Engineer: The target is an MPN domain-containing protein from Mycoplasmatota: MILKEVPVWDRPREKALNEGIKSLSNAELIAILLRTGVKEQSVLSLSQAILAKLNQMNDLSEITVNELCSIKGIGPAKAITVLAGIELGLRILKFAPEKIKLNTPQRVFNLLKDELKPLKQETLIALYLNVKGELIIKKTLFVGTVNLIVIDAKEIFKWAYKHSASAIILVHNHPSGDPTPSQQDLQMTKVLLQQADALGFVIIDHIVIGDRFFSMKQQTNLFNC

The starting design is an 84-residue minibinder: MSDREFLRELIRYHKNRFERLRREFYRAKGKKARRKAKRKAIRKAHLFMRRYKELRKMTGGKPDEEIDRDLEEIKREMEEIERQ

The two are predicted to dock like this:
């Protein structure tokens, strides 16, 4: 198969631009690194030839320039380009921060207790999670008495949209040490849940931090359907 | 809790919200309230389906009898609402 016969949407570069780089197969990713085919072999055919040398994908971390160059159509320049891409990816993974799982209220408390417990003012934080319950980003929404008048719900959901969050956890502290939510806390949460539903976002819990924590999902009916 | 279990919880969340909104649709008095409940219910059904597809991708297509049954039920119920 030569690249010209593949529909525009199936060409690796066009597919990456239209559907994102994560939509590409392994062969398509390698084809982008190789850039071009050669006289009698498409870039996709060369990519398949590289993959055919592997027992498993992890073998790419061990393949040498000489092994790649044994494939007709792959010279030192193409081989080094492929290996450079692989090496850069390996370095990124080696230094990537650990994923922080926040799929229980206890884990949220453990993450935030040292930051929030000593504060003399209430602080409202939003935690944005992916589908695995891993923290994408933490945002401090407001410092001071928390209520609906000062909270901009559009900001909460704008961050969720920007970072493609699958779930939101709201967190605030009570400087008194008593994590029991006030009626105002419950009403704020109810309104935010309604707004999230209307906009298609998910707030999965609201956790109050004091000496211990109070999970509104676990300890009230606000999150019941 | 595993990644799979967390995603299942999100799926159940969307299912429960859909069922609540479907009941509101059938109980609604007036065309505006009925239309509003319909839009909300359909949105939640689509979110369920998106998370279901993510679960199937995460599990390599492994069957999950409870969630697979829920999908067929939600599809049927969404179509019923859409026809009204």
């Amino acid at each position: 198969m030569i690249l010209k016969e593949v529909p525009v949407w199936d060409r690796p570069r066009e597919k990456a631009l239209n559907e994102g780089i994560k939509s590409l197969s392994n062969a398509e990713l390698i084809a982008i690194l190789l850039r071009t085919g050669v006289k009698e072999q498409s870039v996709l055919s060369l990519s398949q030839a590289i993959l055919a040398k592997l027992n498993q994908m992890n073998d790419l971390s061990e393949i040498t320039v000489n092994e790649l160059c044994s494939i007709k159509g792959i010279g030192p320049a193409k081989a080094i380009t492929v290996l450079a891409g692989i090496e850069l990816g390996l370095r990124i993974l080696k230094f990537a921060p650990e994923k922080i799982k926040l799929n229980t209220p206890q884990r949220v408390f453990n993450l935030l207790k040292d930051e929030l417990k000593p504060l003399k003012q209430e602080t409202l934080i939003a935690l944005y999670l992916n589908v695995k319950g891993e923290l994408i980003i933490k945002k401090t929404l407001f410092v001071g008495t928390v209520n609906l008048i000062v909270i901009d719900a559009k900001e909460i959901f704008k961050w969720a949209y920007k970072h493609s969050a699958s779930a939101i956890i709201l967190v605030h502290n009570h400087p008194s040490g008593d994590p029991t939510p006030s009626q105002q806390d419950l009403q704020m949460t109810k309104v935010l849940l309604q707004q999230a539903d209307a906009l298609g976002f998910v707030i999965i819990d609201h956790i109050v931090i004091g000496d211990r924590f109070f999970s509104m999902k676990q300890q009230t009916n606000l999150f019941n359907c | 809790m595993s990644d799979r279990e967390f995603l299942r919880e999100l799926i159940r969340y969307h299912k429960n919200r859909f069922e609540r909104l479907r009941r509101e649709f059938y109980r609604a008095k007036g065309k505006k309230a009925r239309r509003k409940a319909k839009r909300k219910a359909i949105r939640k059904a689509h979110l369920f389906m998106r998370r279901y597809k993510e679960l199937r991708k995460m599990t390599g297509g492994k069957p999950d009898e409870e969630i697979d049954r829920d999908l067929e039920e939600i599809k049927r119920e969404m179509e019923e609402i859409e026809r009204q």

How does it sit?

Analyst: Mostly on its first helix. Binder F6 nestles against target N103, V131, K132, G133 and I204, and binder Y13 lies on target V202. Binder D3, E9 and R17 form salt bridges with target K101, K217 and D197 respectively. All structures here, and every gain, loss or tie, are computed rather than measured.

Engineer: One variant combines R17E, E54M and R56L. R17 pairs with target D197, E54 grazes target V131, and R56 has no steady partner. Beneficial, detrimental or neutral?

Analyst: Predicted detrimental, with no reliable placement on the target. Glutamate may repel D197, but the mutations aren't tested separately.

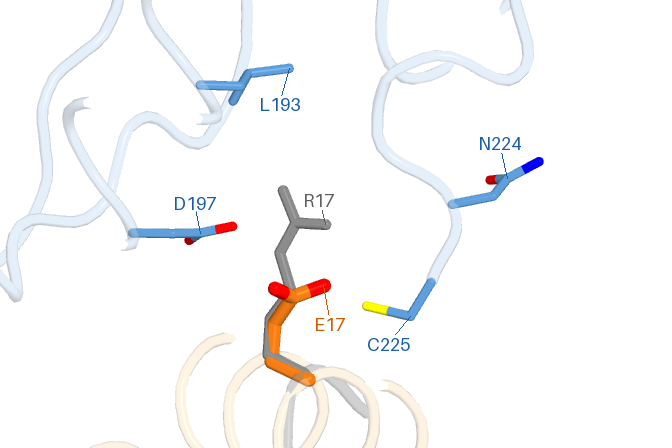
R17E overlaid on the earlier design's pose near target D197 and C225, with the old side chain gray, the new one orange and target residues blue. Dashes in these pictures mark polar contacts in a single prediction; the description keeps to bonds found in a majority of the models.

Engineer: Take D3E with R17P. Besides pairing with target K101, D3 touches K132 and sits near the like-charged E134. R17 bridges to target D197. Does complementarity improve?

Analyst: Yes, predicted binding improves, making this the running best. E3 keeps the same partners, while P17 touches D197 without a salt bridge. Binder Y13 gains packing and a hydrogen bond to the backbone at target I204, and binder H14 reaches target V202. The helix may settle differently, though neither mutation can take sole credit.

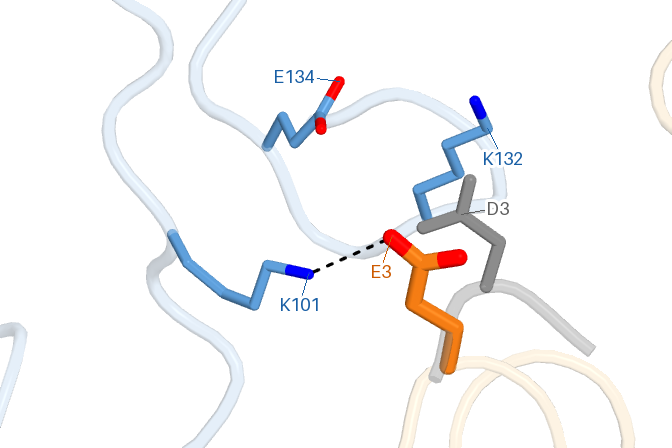
D3E beside target K101, K132 and E134.

Engineer: P17 now rests against target D197. Would P17I make the binder better?

Analyst: Probably not; it looks worse, and its position becomes uncertain. Proline's effect on helix shape may matter here, but the contacts don't settle that.

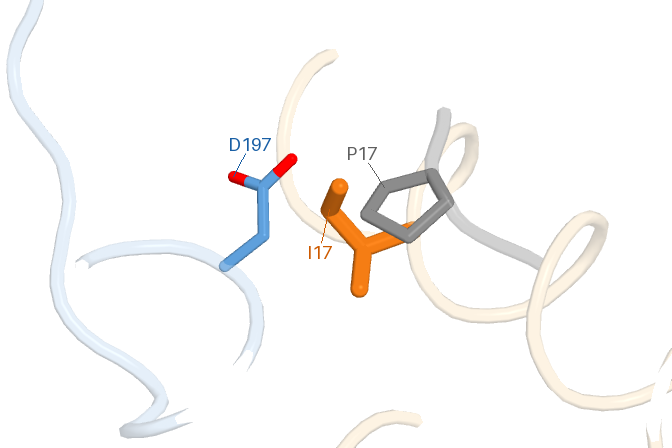
P17I beside target D197.

Engineer: Consider F6M, K44P and M58A. F6 fills a patch including target L129, V131 and I204, K44 hydrogen-bonds to target D197's backbone, and M58 touches target V131. Would they strengthen the grip?

Analyst: No, the predicted grip is much weaker, with no dependable docking. Losing the aromatic ring, putting proline in the second helix and trimming M58 could each contribute.

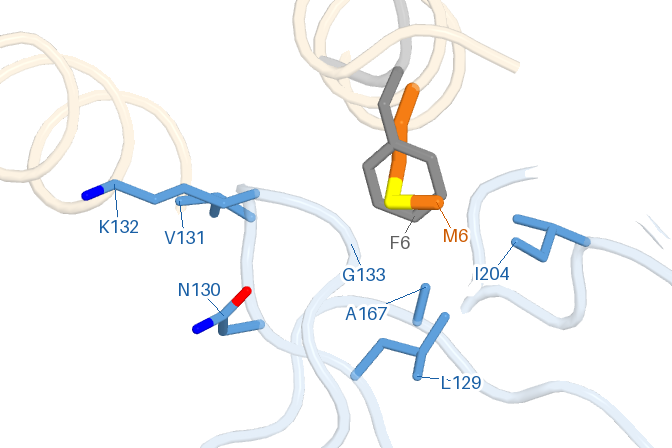
F6M among target L129, V131, G133 and I204.

Engineer: G61 is in a binder loop, with no steady target contact. I need something at least as good as the running best. Does G61R clear that bar?

Analyst: No, it is predicted to fall short, and the binding mode is unresolved. The contacts offer no explanation.

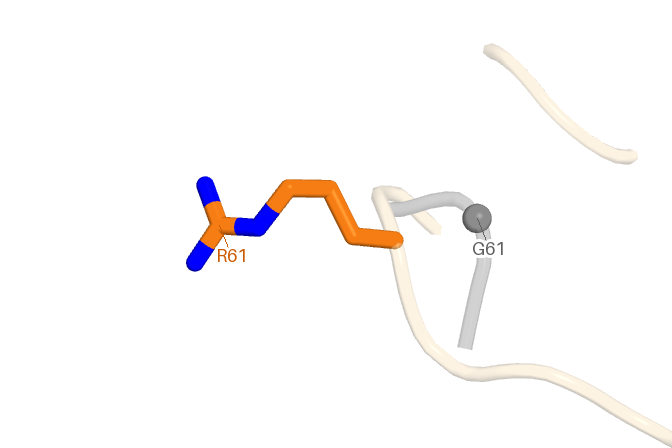
G61R, with no target residue close enough to draw.

Engineer: E3 pairs with target K101, and M58 leans on target V131. How would you characterise the impact of E3L with M58Y on the bound state?

Analyst: It is greatly destabilised in the prediction, and no arrangement is convincing. Leucine cannot keep the salt bridge, and tyrosine may crowd V131.

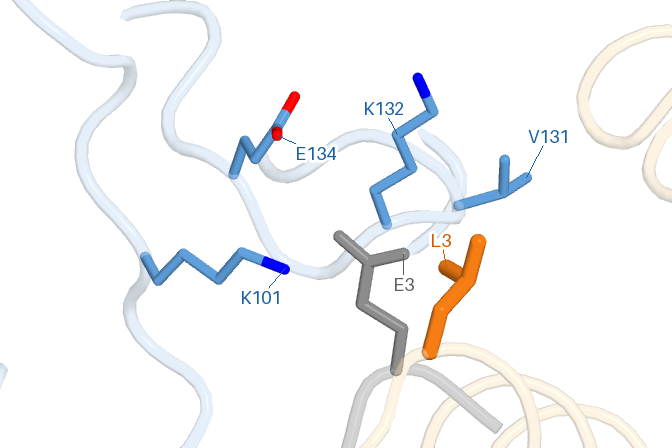
E3L near target K101, K132 and E134.

Engineer: What label fits F6M, N16S and L55K together? F6 occupies the patch around target V131, L55 also touches V131, and N16 meets target C225.

Analyst: Strongly detrimental, as computed, without a trustworthy complex. Lysine may suit the nonpolar V131 poorly. F6M features in another large loss, but again with companions.

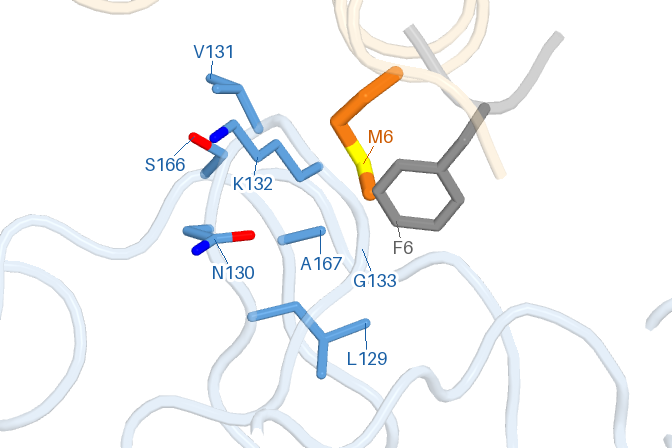
F6M near target L129, V131 and A167.

Engineer: R20 forms a salt bridge with target D197, and M58 contacts target V131. Do R20Y and M58I improve the fit?

Analyst: No, modelled binding worsens sharply, leaving the placement in doubt. Tyrosine gives up the positive charge, and branched isoleucine may fit differently from flexible methionine.

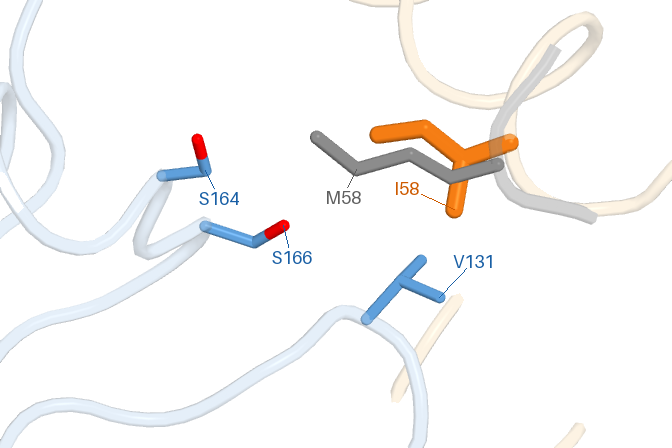
M58I near target V131, S164 and S166.

Engineer: E3 and E9 pair with target K101 and K217 respectively. Would E3V with E9H make a better binder?

Analyst: Probably not; it looks far worse, with no well-defined docking. Removing both acids plausibly costs both salt bridges.

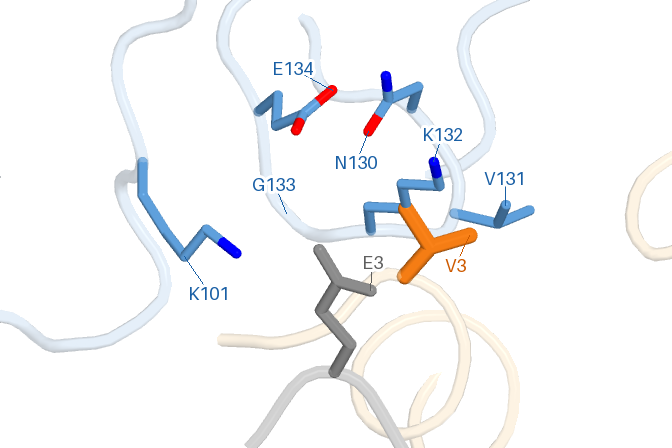
E3V overlaid on the earlier design's pose near target K101, K132 and E134.

Engineer: L10 sits against target V131, S166 and A167. Would L10F tighten the grip?

Analyst: No, the expected grip weakens greatly, and the binder finds no clear seat. This lone mutation suggests the space is too tight for a ring.

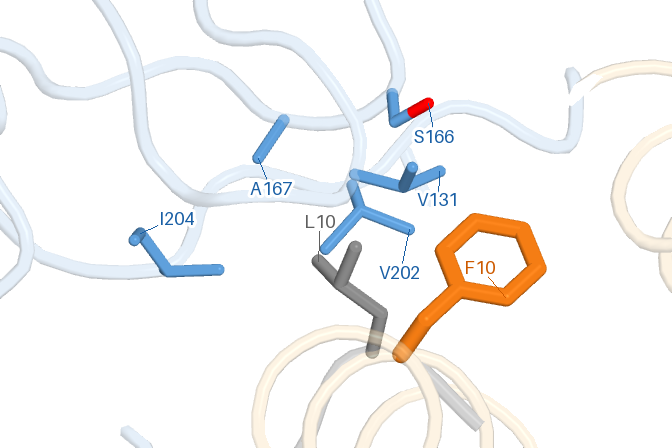
L10F overlaid on the earlier design's pose near target V131, S166 and A167.

Engineer: Does R20D at least match the running best? R20 is bridged to target D197.

Analyst: No, it falls short in the prediction, and its orientation is unsure. An attraction probably becomes a repulsion between acids.

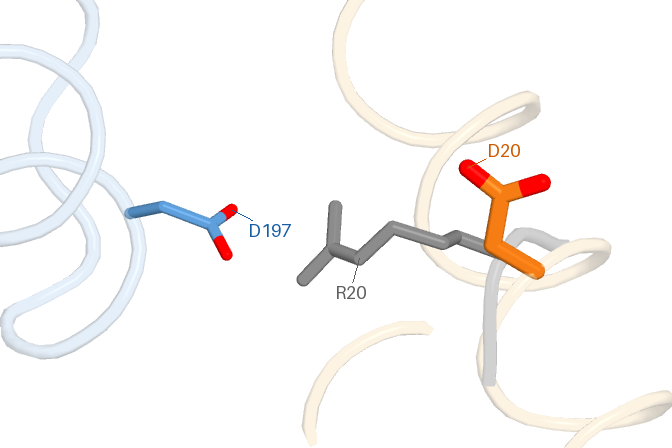
R20D beside target D197.

Engineer: What do L10I, I11L and L55Y do to the bound state? L10 touches target V131, S166 and A167, I11 has no regular partner, and L55 touches target V131.

Analyst: It is predicted to be much more stable, so this becomes the running best. I10 keeps V131 and A167, L11 remains unpartnered, and Y55 reaches both V131 and K132. Binder Y13 moves its hydrogen bond from target I204's backbone to F223's. Binder R12 and E9 gain packing on target C225 and K217, while binder H14 and M58 lose target V202 and V131. The gain may reflect this repacking, with no single mutation isolated.

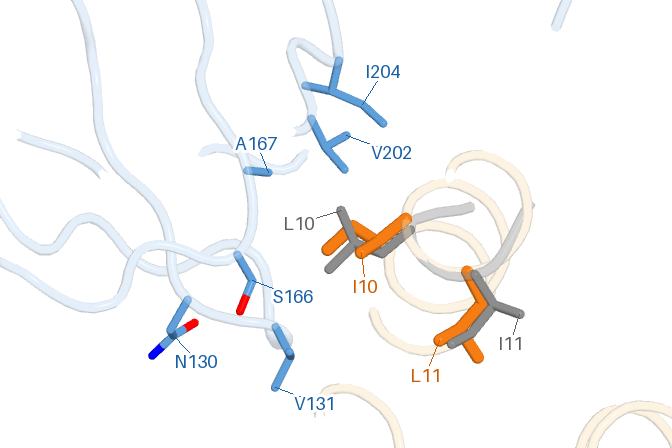
L10I and I11L near target V131, S166, A167 and V202.

Engineer: Y13 lies against target V202 and C225 and hydrogen-bonds to F223's backbone. Is Y13E beneficial, detrimental or neutral?

Analyst: Heavily detrimental, by prediction. E13 retains only V202, and binder R12 also loses C225. Glutamate apparently cannot replace the ring's surface or the hydroxyl's reach.

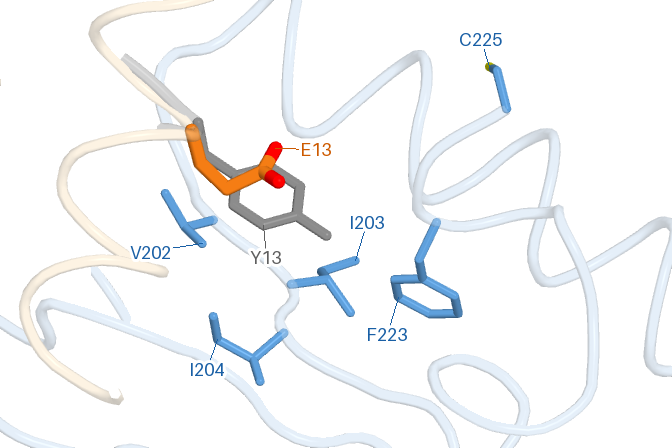
Y13E near target V202, F223 and C225.

Engineer: Now N16K, E54I and D70Q. N16 touches target C225 and hydrogen-bonds to its backbone. E54 touches target V131 and hydrogen-bonds to S166. D70, in the third helix, has no steady contact. Is complementarity better?

Analyst: No, computed binding is far worse, with no credible placement. Disrupting those hydrogen bonds is a possible cause, though the blame can't be divided.

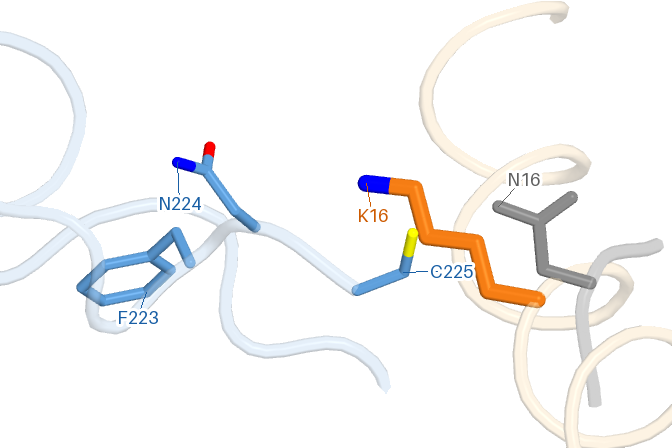
N16K near target F223, N224 and C225.

Engineer: G61 still has no steady target contact. Would G61R make the current running best better?

Analyst: Probably, yes; it looks better and is carried forward. R61 has no steady partner either, but binder L7 gains target V131 while binder Y55 loses target K132. Any effect seems indirect, and the contacts don't explain why the same mutation hurt the earlier design.

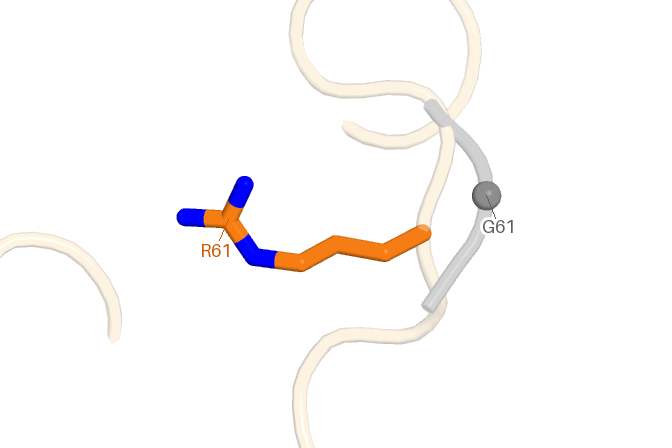
G61R in its loop, with no target residue near enough to show.

Engineer: Would L7A, I10D and R51H strengthen the grip? All three original residues touch target V131. I10 also meets S166 and A167, and R51 hydrogen-bonds to S166 and A165's backbone.

Analyst: No, the modelled grip is far weaker, with no settled pose. Alanine offers less packing, aspartate brings charge into a largely nonpolar spot, and histidine lacks arginine's reach. Any could be responsible.

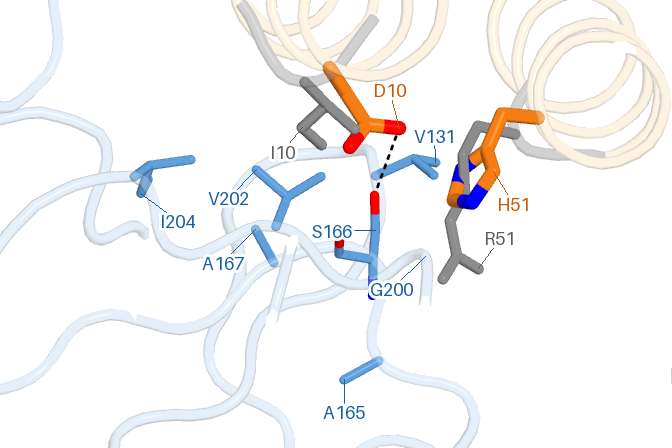
I10D and R51H near target V131, A165, S166 and A167.

Engineer: Which design is best overall?

Analyst: The one carrying D3E, L10I, I11L, R17P, L55Y and G61R. It is predicted to be far better than the start, with a confidently modelled interface. Its sequence is: MSEREFLREILRYHKNPFERLRREFYRAKGKKARRKAKRKAIRKAHLFMRRYKEYRKMTGRKPDEEIDRDLEEIKREMEEIERQ

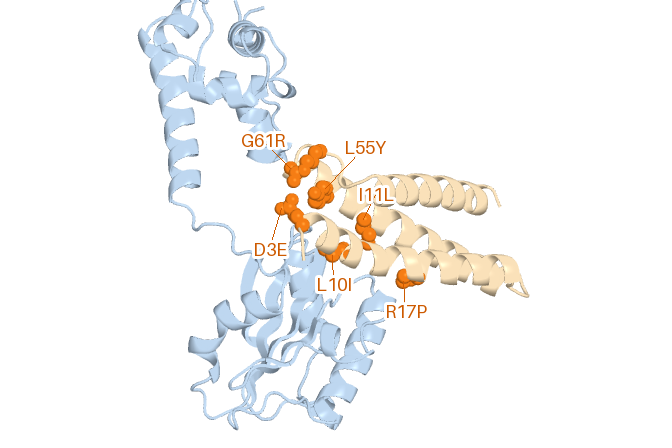
The final complex, with the target pale blue, the binder pale orange and side chains that differ from the start as orange spheres.

Engineer: So what does this target want from a binder?

Analyst: The predictions favor nonpolar packing around target V131, A167 and I204, supplied by binder F6, L7, I10 and Y55. Position 10 appears to need a leucine- or isoleucine-sized side chain, and position 13 a tyrosine spanning target V202, C225 and F223's backbone.

Around that core, they favor acids at binder 3 and 9 facing target lysines, bases at 20 and 44 facing target D197, and hydrogen bonds from binder R51 and E54 to target S166. Apart from positions 10, 13 and 20, these preferences rest on contacts and combined mutations.

They argue against phenylalanine at 10, acids at 13 or 20, and replacing P17 with isoleucine. Even a loop position away from the target, such as 61, needs judging in each new design.